# Shaping a minibinder against a Mesonia YceI-like protein

The starting design was a 78-residue minibinder whose three helices rested mainly against loops of its target, a lipid/polyisoprenoid-binding YceI-like domain-containing protein from Mesonia. Every structure and effect described here was predicted by computation, and none was tested at the bench.

Target sequence: MINLIVKLVFFLAIAQTYAQSGTVRIEVRTNVNKFTCSCDEESFVCREFDANQKVLKLPLASFSCPKRMIEKDLVELFEAEKYPHISIEIIDYVESNSIISAAIKITIKEVEKVYQLQLGETYDSEGFYFTGSQELNLTDYHIEPPVKALGLVKVKPVVDIEFRIPEEFVIN

Starting binder sequence: MKKRNYSPRMKRLIERLERALVRLFAKKEGLRRYGRSRALERKVERFIDRLFDEYFDDDDSEEQEEVIEELIELAKQL

The predicted pose of the binder on its target:
Amino acid sequence: MINLIVKLVFFLAIAQTYAQSGTVRIEVRTNVNKFTCSCDEESFVCREFDANQKVLKLPLASFSCPKRMIEKDLVELFEAEKYPHISIEIIDYVESNSIISAAIKITIKEVEKVYQLQLGETYDSEGFYFTGSQELNLTDYHIEPPVKALGLVKVKPVVDIEFRIPEEFVIN
Amino acid sequence: MKKRNYSPRMKRLIERLERALVRLFAKKEGLRRYGRSRALERKVERFIDRLFDEYFDDDDSEEQEEVIEELIELAKQL
């Protein structure tokens, strides 16, 4: 009786771990500071092509940044009126020895790039998530890093994208 | 300038940045004949306040002091 109660309490504590929604974060660095813009799972759009290919679309207008001016800059620099989404697609992945190696296509504006990276996998009461991070160079996407404050603040071209996305949005 | 608890080194760096920016603003506004004025100094003070509010933490650090040193040199080049 007592052992069963302890096991139930322990099971309930595990089952209550971390109902965190998915998110995609972009960390931007300048010569002065760094900041992060994020898009949360409630804004994710999943598109399915040919029943076997899913593409996660992230509306640029849904990204939250530390300041509203930064949100406006994001929309302008990424040309959101013409290209309203950032797209993420897993085009291949292989699991071997508990390591998930994936080919991920990230589309910003008119440019598609494929990256090879190792994915993490987590789960909670909401389901299974892929986790990972990737460096992007904004100039590869024809985005010129902005210069602010009369030339005193310069955005670096390399940004880090960090994601925790539901597997159901990117694989079968 | 907003009141903050800066170290003596950071206070000296801010003064150096103010001097560099007064020169830069005067150059860009074409005020070389008039010299520097209190209005120009207030404009620079507001600019520095906005710069610190937007890009710097409230607390002083060696990393922030090094960044200010780099900004001083950059301002002199502009």
């Amino acid at each position: 009786m007592i052992n069963l109660i302890v096991k139930l309490v322990f099971f309930l504590a595990i089952a209550q771990t971390y109902a965190q929604s998915g998110t995609v974060r972009i960390e931007v660095r300048t010569n002065v500071n760094k900041f992060t813009c994020s898009c949360d799972e409630e804004s994710f759009v999943c598109r399915e092509f040919d029943a076997n290919q899913k593409v996660l679309k992230l509306p640029l207008a849904s990204f939250s940044c530390p300041k509203r001016m930064i949100e406006k800059d994001l929309v302008e620099l990424f040309e959101a009126e013409k290209y309203p989404h950032i797209s993420i697609e897993i085009i291949d992945y292989v699991e071997s020895n508990s390591i998930i190696s994936a080919a991920i296509k990230i589309t910003i504006k008119e440019v598609e790039k494929v990256y090879q990276l190792q994915l993490g996998e987590t789960y909670d009461s909401e389901g299974f998530y892929f986790t990972g991070s990737q460096e992007l160079n904004l100039t590869d996407y024809h985005i010129e890093p902005p210069v602010k404050a009369l030339g005193l603040v310069k955005v670096k071209p390399v940004v880090d994208i960090e994601f925790r996305i539901p597997e159901e949005f990117v694989i079968n | 300038m907003k009141k903050r608890n800066y170290s003596p080194r950071m206070k000296r760096l801010i003064e150096r940045l103010e001097r560099a920016l007064v020169r830069l603003f005067a150059k860009k506004e074409g005020l070389r004949r008039y010299g520097r004025s209190r209005a120009l100094e207030r404009k620079v003070e507001r600019f520095i306040d906005r710069l610190f509010d937007e890009y710097f933490d409230d607390d002083d650090s060696e990393e922030q002091e090094e960044v200010i040193e780099e900004l001083i040199e950059l301002a002199k080049q502009l």

The binder's Phe25, Phe47, Leu74 and Leu78 gathered around the target's largely hydrophobic Ala149–Lys154 loop. Binder Phe56 and Val67 met target Val32 on a second loop, and binder Tyr55 and Leu71 spanned the two. Binder Glu54 lay against target Lys67. Each trial introduced mutations into the running best, initially this starting design.

## The hydrophobic face and its surroundings

Trial 1, F25M/E54Y/F56G/L74N, replaced residues touching target Leu150, Lys67, Val32 and the Leu152/Lys154 pair, respectively. The variant showed greatly reduced predicted binding and was discarded. It had no reliable placement on the target. Stripping hydrophobic surface from several sites may have been responsible, but no mutation could be singled out.

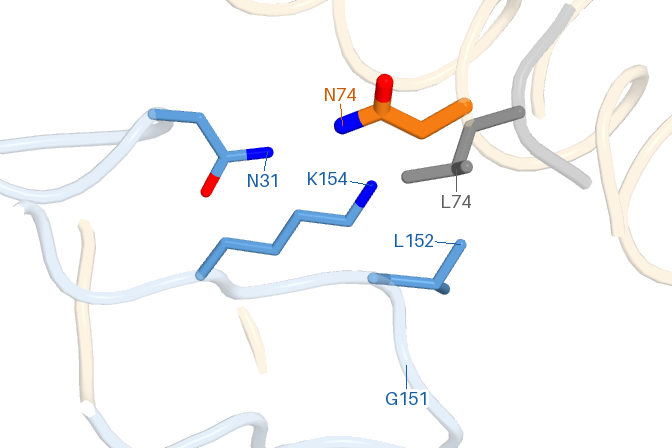
L74N beside target Asn31, Gly151, Leu152 and Lys154, with the old side chain gray, the new one orange and target residues blue. Dashes in these pictures mark polar contacts in a single prediction; some don't hold up in repeat predictions, and the text doesn't count them.

Trial 2 made L51I in helix 2, where leucine only grazed target Ala149 and Val153. Owing to L51I, the modelled complex weakened, so leucine stayed. The new contacts were uncertain. Isoleucine is equally large but branches nearer the backbone, which suggested that shape mattered even at this light contact.

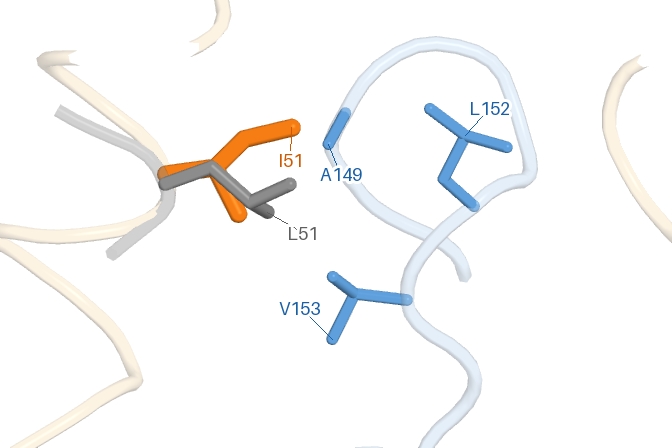
L51I near target Ala149, Leu152 and Val153.

Trial 3 made P8R in helix 1, where proline had no lasting contact with the target. In simulations of the complex, the variant was predicted to bind about as favorably as the running best, and it was not adopted. Arginine found no steady partner either, probably because it lay too far from the interface.

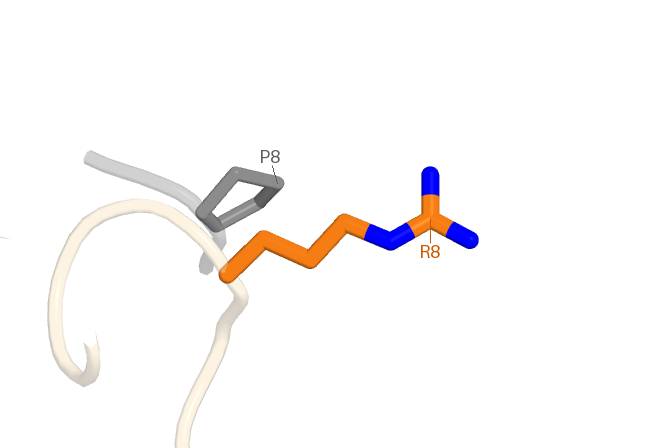
P8R, with no target residue close enough to be drawn.

Trial 4, E54N/F56A/L71A, shortened the side chain facing target Lys67 and two that covered target Val32, with binder Leu71 also reaching target Leu152. The variant showed sharply reduced predicted binding and was dropped. Its bound arrangement was unresolved, but the alanines plausibly left too little surface to cover the hydrophobic patch.

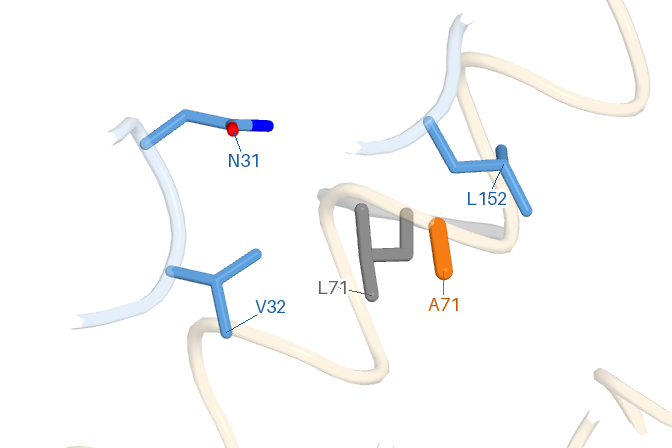
L71A laid onto the earlier pose, near target Asn31, Val32 and Leu152.

Trial 5 changed the same positions, facing target Lys67, Val32 and Leu152, with E54I/F56Y/L71R. With these mutations the computed complex weakened greatly, and none was kept. No dependable pose emerged. Burying a charged arginine among hydrophobic groups was a possible cost, although it was not tested separately.

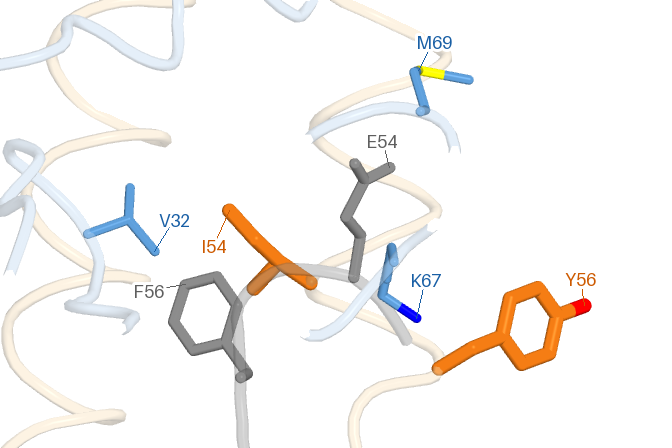
F56Y and E54I overlaid on the earlier pose, beside target Val32, Lys67 and Met69.

Trial 6 made L71F alone, replacing the helix 3 leucine that lay against target Val32 and Leu152. In simulations, the variant's computed binding was far less favorable than that of the running best, and it was set aside. It could not be placed with confidence. Hydrophobicity alone was apparently insufficient, and the broad, rigid ring may not have fitted the space.

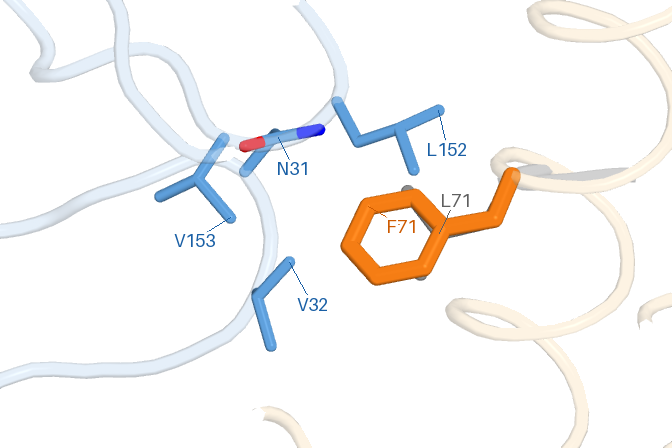
L71F laid onto the earlier pose, among target Asn31, Val32, Leu152 and Val153.

Trial 7, L51F/E54K/V67A, altered the light contact with target Ala149 and Val153, along with the packing against target Lys67 and Val32. The variant showed much poorer predicted binding and was rejected. Its contacts could not be assigned. The sensitivity of binder position 51 made phenylalanine a suspect, leaving the other two mutations unjudged.

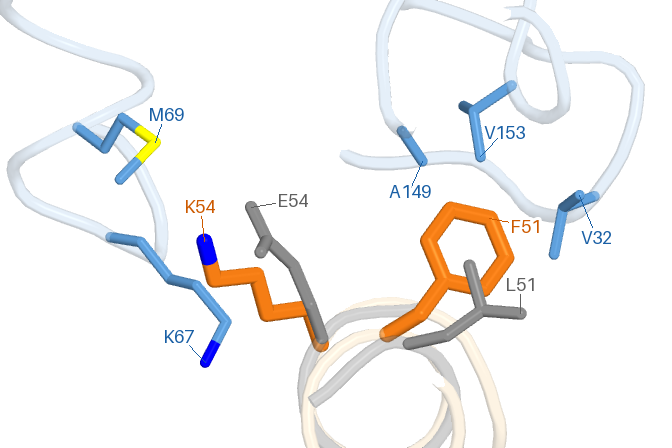
L51F and E54K overlaid on the earlier pose, with target Val32, Lys67, Met69, Ala149 and Val153.

## Around the target's Leu152 loop

Trial 8 made D53E/Y55L/L78F. Binder Asp53 had brushed target Lys67, binder Tyr55 had covered target Val32, Asn33 and Val153, and binder Leu78 had rested on target Gly151. Owing to the combination, the modelled complex weakened severely, and the running best stood. No trustworthy pose was found, though leucine may have been too small to span two loops as tyrosine had.

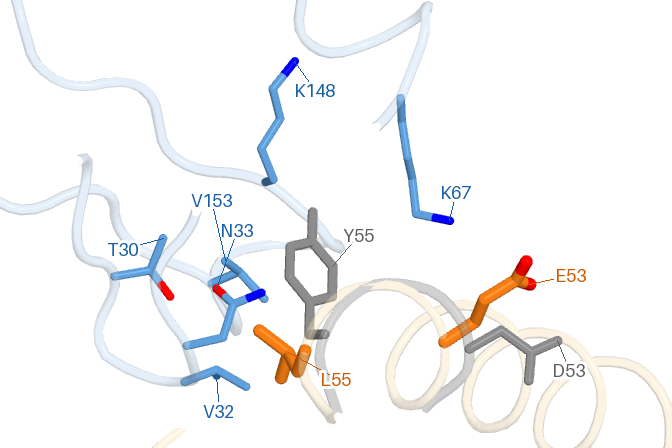
Y55L and D53E laid onto the earlier pose, near target Val32, Asn33, Lys67 and Val153.

Trial 9, L21W/L71W/L74V/A75M, changed residues surrounding target Leu152, which binder Leu71 and Leu74 contacted firmly and binder Leu21 and Ala75 only faintly. The simulated variant was predicted to bind far less favorably than the running best and was discarded. Its placement was doubtful. Two tryptophans and a methionine could have crowded the target loop or the binder's own core.

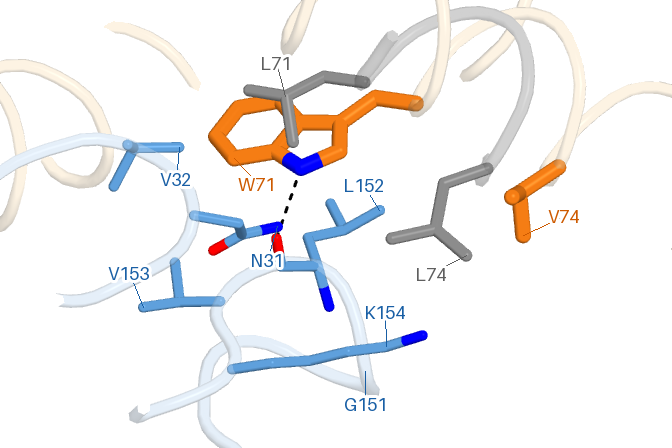
L71W and L74V beside target Val32, Leu152, Val153 and Lys154.

Trial 10 made E54Y/Y55M/L74K/L78A. The first two positions had touched target Lys67, Val32, Asn33 and Val153, and the other two target Gly151, Leu152 and Lys154. The variant showed reduced predicted binding and was not retained. Lost packing was a plausible cause, but without a reliable pose, nothing explained why the decline was milder than for earlier combinations.

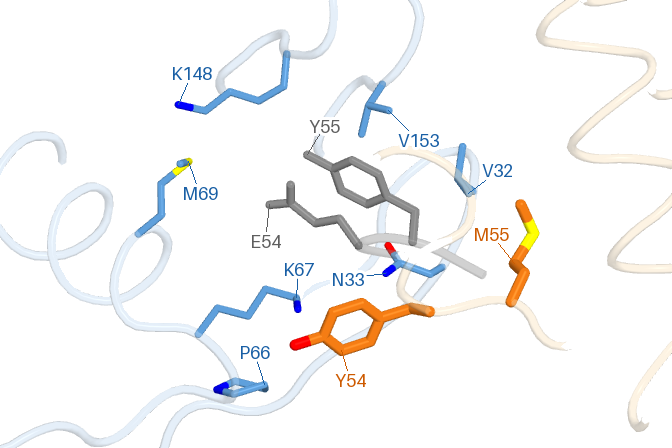
E54Y and Y55M overlaid on the earlier pose, near target Val32, Asn33, Lys67, Met69 and Val153.

Trial 11, L21M/F25L/V67A/L71F, exchanged hydrophobic residues lying by target Leu150, Leu152 and Val32. Owing to these exchanges, the computed complex weakened greatly, and they were dropped. The binding geometry was uncertain. L71F had caused a large loss by itself and could have accounted for this one.

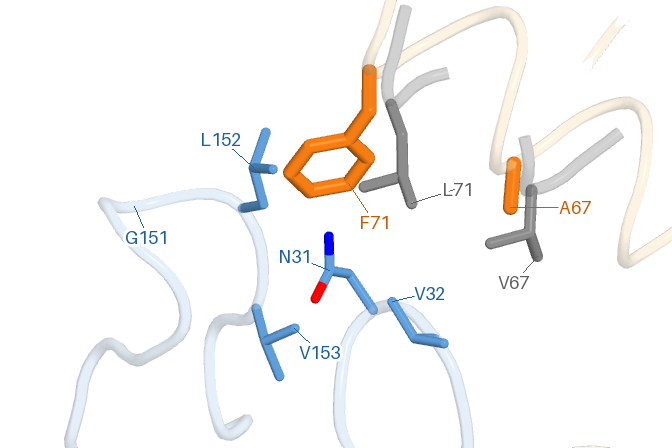
L71F and V67A laid onto the earlier pose, beside target Asn31, Val32, Leu152 and Val153.

Trial 12 made L51Q, again replacing the leucine that skimmed target Ala149 and Val153. Simulations predicted that the variant would bind far less favorably than the running best, and it was rejected. It settled into no convincing pose. Polar glutamine cost more than isoleucine had, suggesting that both hydrophobicity and shape mattered, perhaps for packing the binder's helices together.

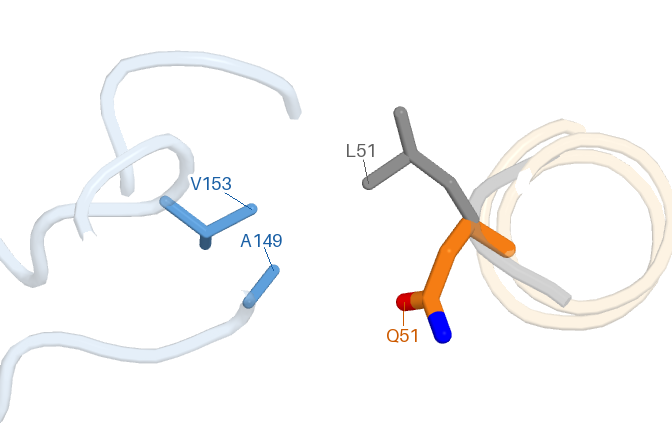
L51Q overlaid on the earlier pose, near target Ala149 and Val153.

Trial 13 made L74A in helix 3, where leucine had leaned on target Leu152 and Lys154. The variant showed greatly reduced predicted binding, leaving the starting design as the running best. Its contacts were unresolved, but alanine was probably too short to reach the loop.

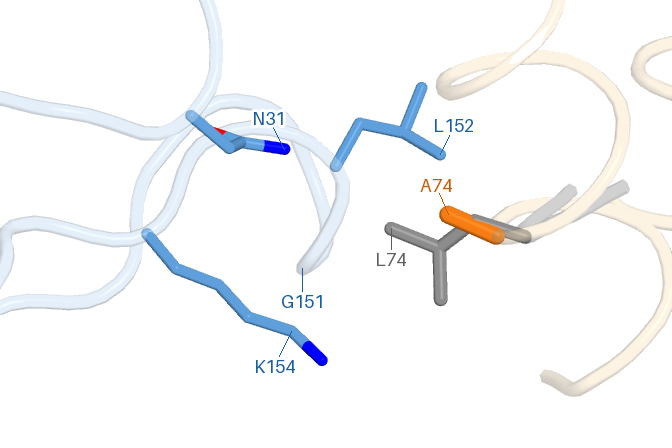
L74A beside target Asn31, Gly151, Leu152 and Lys154.

## The rim along helices 2 and 3

Trial 14 made E54K/E65L/L74Q. Binder Glu54 had touched target Lys67, binder Leu74 had met target Leu152 and Lys154, and binder Glu65 had no steady target partner. Owing to these mutations, the modelled complex strengthened, and the variant became the running best.

Binder Lys54 formed a salt bridge with target Asp73, lay along target Met69 and Ile70, and made a backbone hydrogen bond with target Lys67. Further backbone hydrogen bonds linked binder Asp53 to target Lys67 and binder Tyr55 to target Asn33. Binder Gln74 touched the target only lightly, and binder Leu65 stayed out of contact. Lysine, with a nonpolar stem and a positive tip, seemed well suited to that patch. It was never tested alone, however, and had not rescued trial 7.

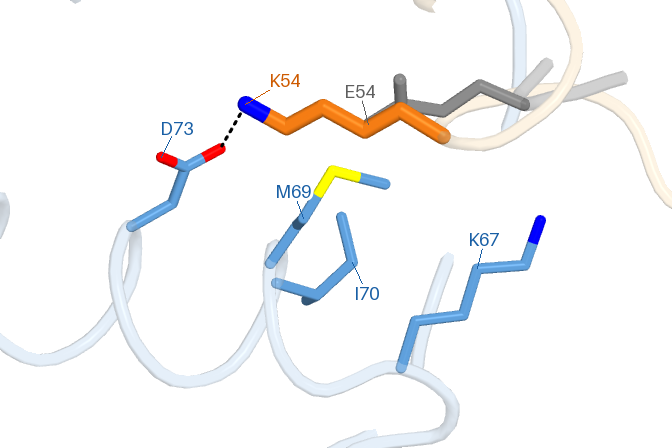
E54K with target Lys67, Met69, Ile70 and Asp73.

Trial 15 made V67G, removing a helix 3 side chain that pressed against target Val32. In simulations, the variant was predicted to bind more favorably than the running best and replaced it. Glycine hardly reached target Val32, but binder Glu70 now met target Asn31 and Val32, and binder Gln74 settled against target Leu152. Binder Lys54 lost its backbone hydrogen bond.

Glycine usually destabilizes helices, yet here the freed space may have let helix 3 sit closer. The similar V67A had appeared only alongside mutations at sensitive positions, which could have masked its effect.

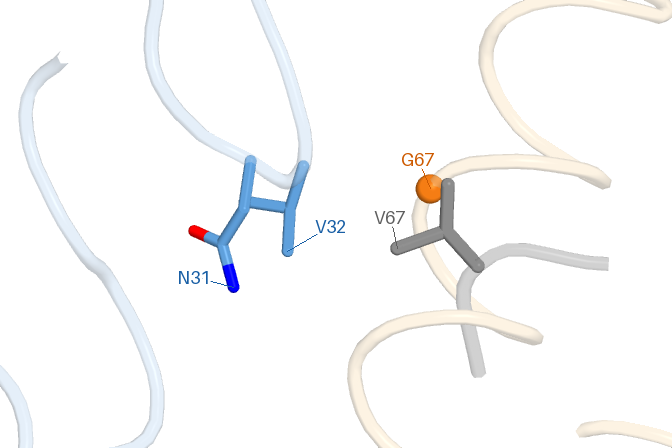
V67G near target Asn31 and Val32.

Trial 16, K54E/Q64D/G67V/Q74L, restored three starting residues and changed binder Gln64, which had no steady target contact. Binder Lys54 had paired with target Asp73, binder Gly67 had grazed target Val32, and binder Gln74 had touched target Leu152 while hydrogen bonding to target Lys154. The variant showed much weaker predicted binding and was discarded.

Binder Val67 and Tyr55 regained packing against target Val32, binder Leu74 met target Leu152, and binder Glu54 made a backbone hydrogen bond with target Lys67. Gone were the salt bridge, the bond to target Lys154, binder Glu70's contacts and a backbone hydrogen bond between binder Phe56 and target Lys67. Since binder Leu65 remained, the earlier gains probably arose among the restored positions.

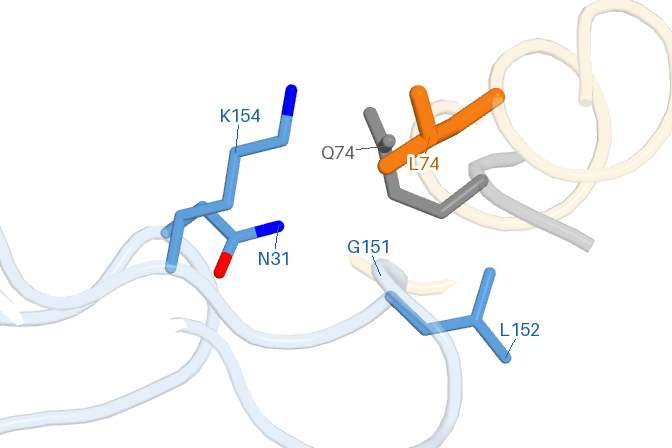
Q74L beside target Asn31, Gly151, Leu152 and Lys154.

Trial 17 made D57L/Q74Y/A75V. Binder Asp57 and Ala75 had lightly touched target Lys67 and Leu152, respectively, while binder Gln74 engaged target Leu152 and Lys154. With these mutations the computed complex weakened sharply, and the running best was unchanged. No firm pose was obtained. Added bulk beside the loop and loss of the glutamine's hydrogen bond were possible causes.

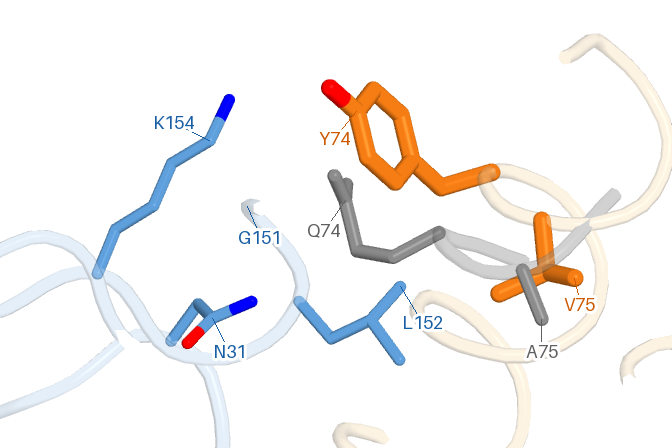
Q74Y and A75V near target Asn31, Gly151, Leu152 and Lys154.

## The periphery near the target's Leu150

Trial 18, R19D/K28R/D59E/I68V, changed four residues with no persistent target contact. Simulations predicted that the variant would bind more favorably than the running best, and all four mutations were kept. Of these residues, only binder Arg28 reached the target, brushing its Leu150. So faint a contact did not explain the gain.

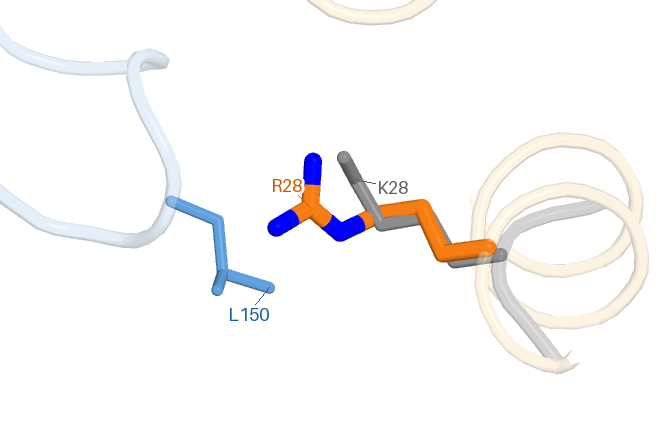
K28R near target Leu150.

## The interface as a whole

The trial 18 variant was the best overall, carrying R19D/K28R/E54K/D59E/E65L/V67G/I68V/L74Q. It was predicted to bind far better than the starting design, with a confidently modelled interface.

Final binder sequence: MKKRNYSPRMKRLIERLEDALVRLFAKREGLRRYGRSRALERKVERFIDRLFDKYFDDEDSEEQLEGVEELIEQAKQL

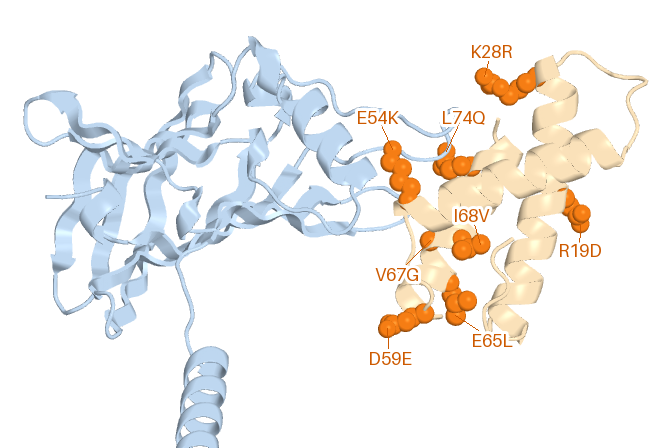
The final complex, with the target pale blue, the binder pale orange and side chains that differ from the start as orange spheres.

The predictions favored a closely fitted hydrophobic center over the target's Val32 and Ala149–Val153, supplied by binder Phe25, Phe47, Tyr55, Phe56, Leu71 and Leu78. Single mutations supported leucine at binder positions 51 and 71, whereas the case for the others rested on contacts and, for most, on combined mutations.

At the rim, the predictions favored a binder lysine at 54 facing target Asp73, and a glutamine at 74 long enough to reach target Leu152 and hydrogen bond with target Lys154, although neither was isolated. They also favored glycine over valine at binder position 67, with binder Glu70 meeting target Asn31 and Val32. The clearest things to avoid were isoleucine or glutamine at 51, an aromatic ring at 71 and alanine at 74, along with changing several central hydrophobic residues at once.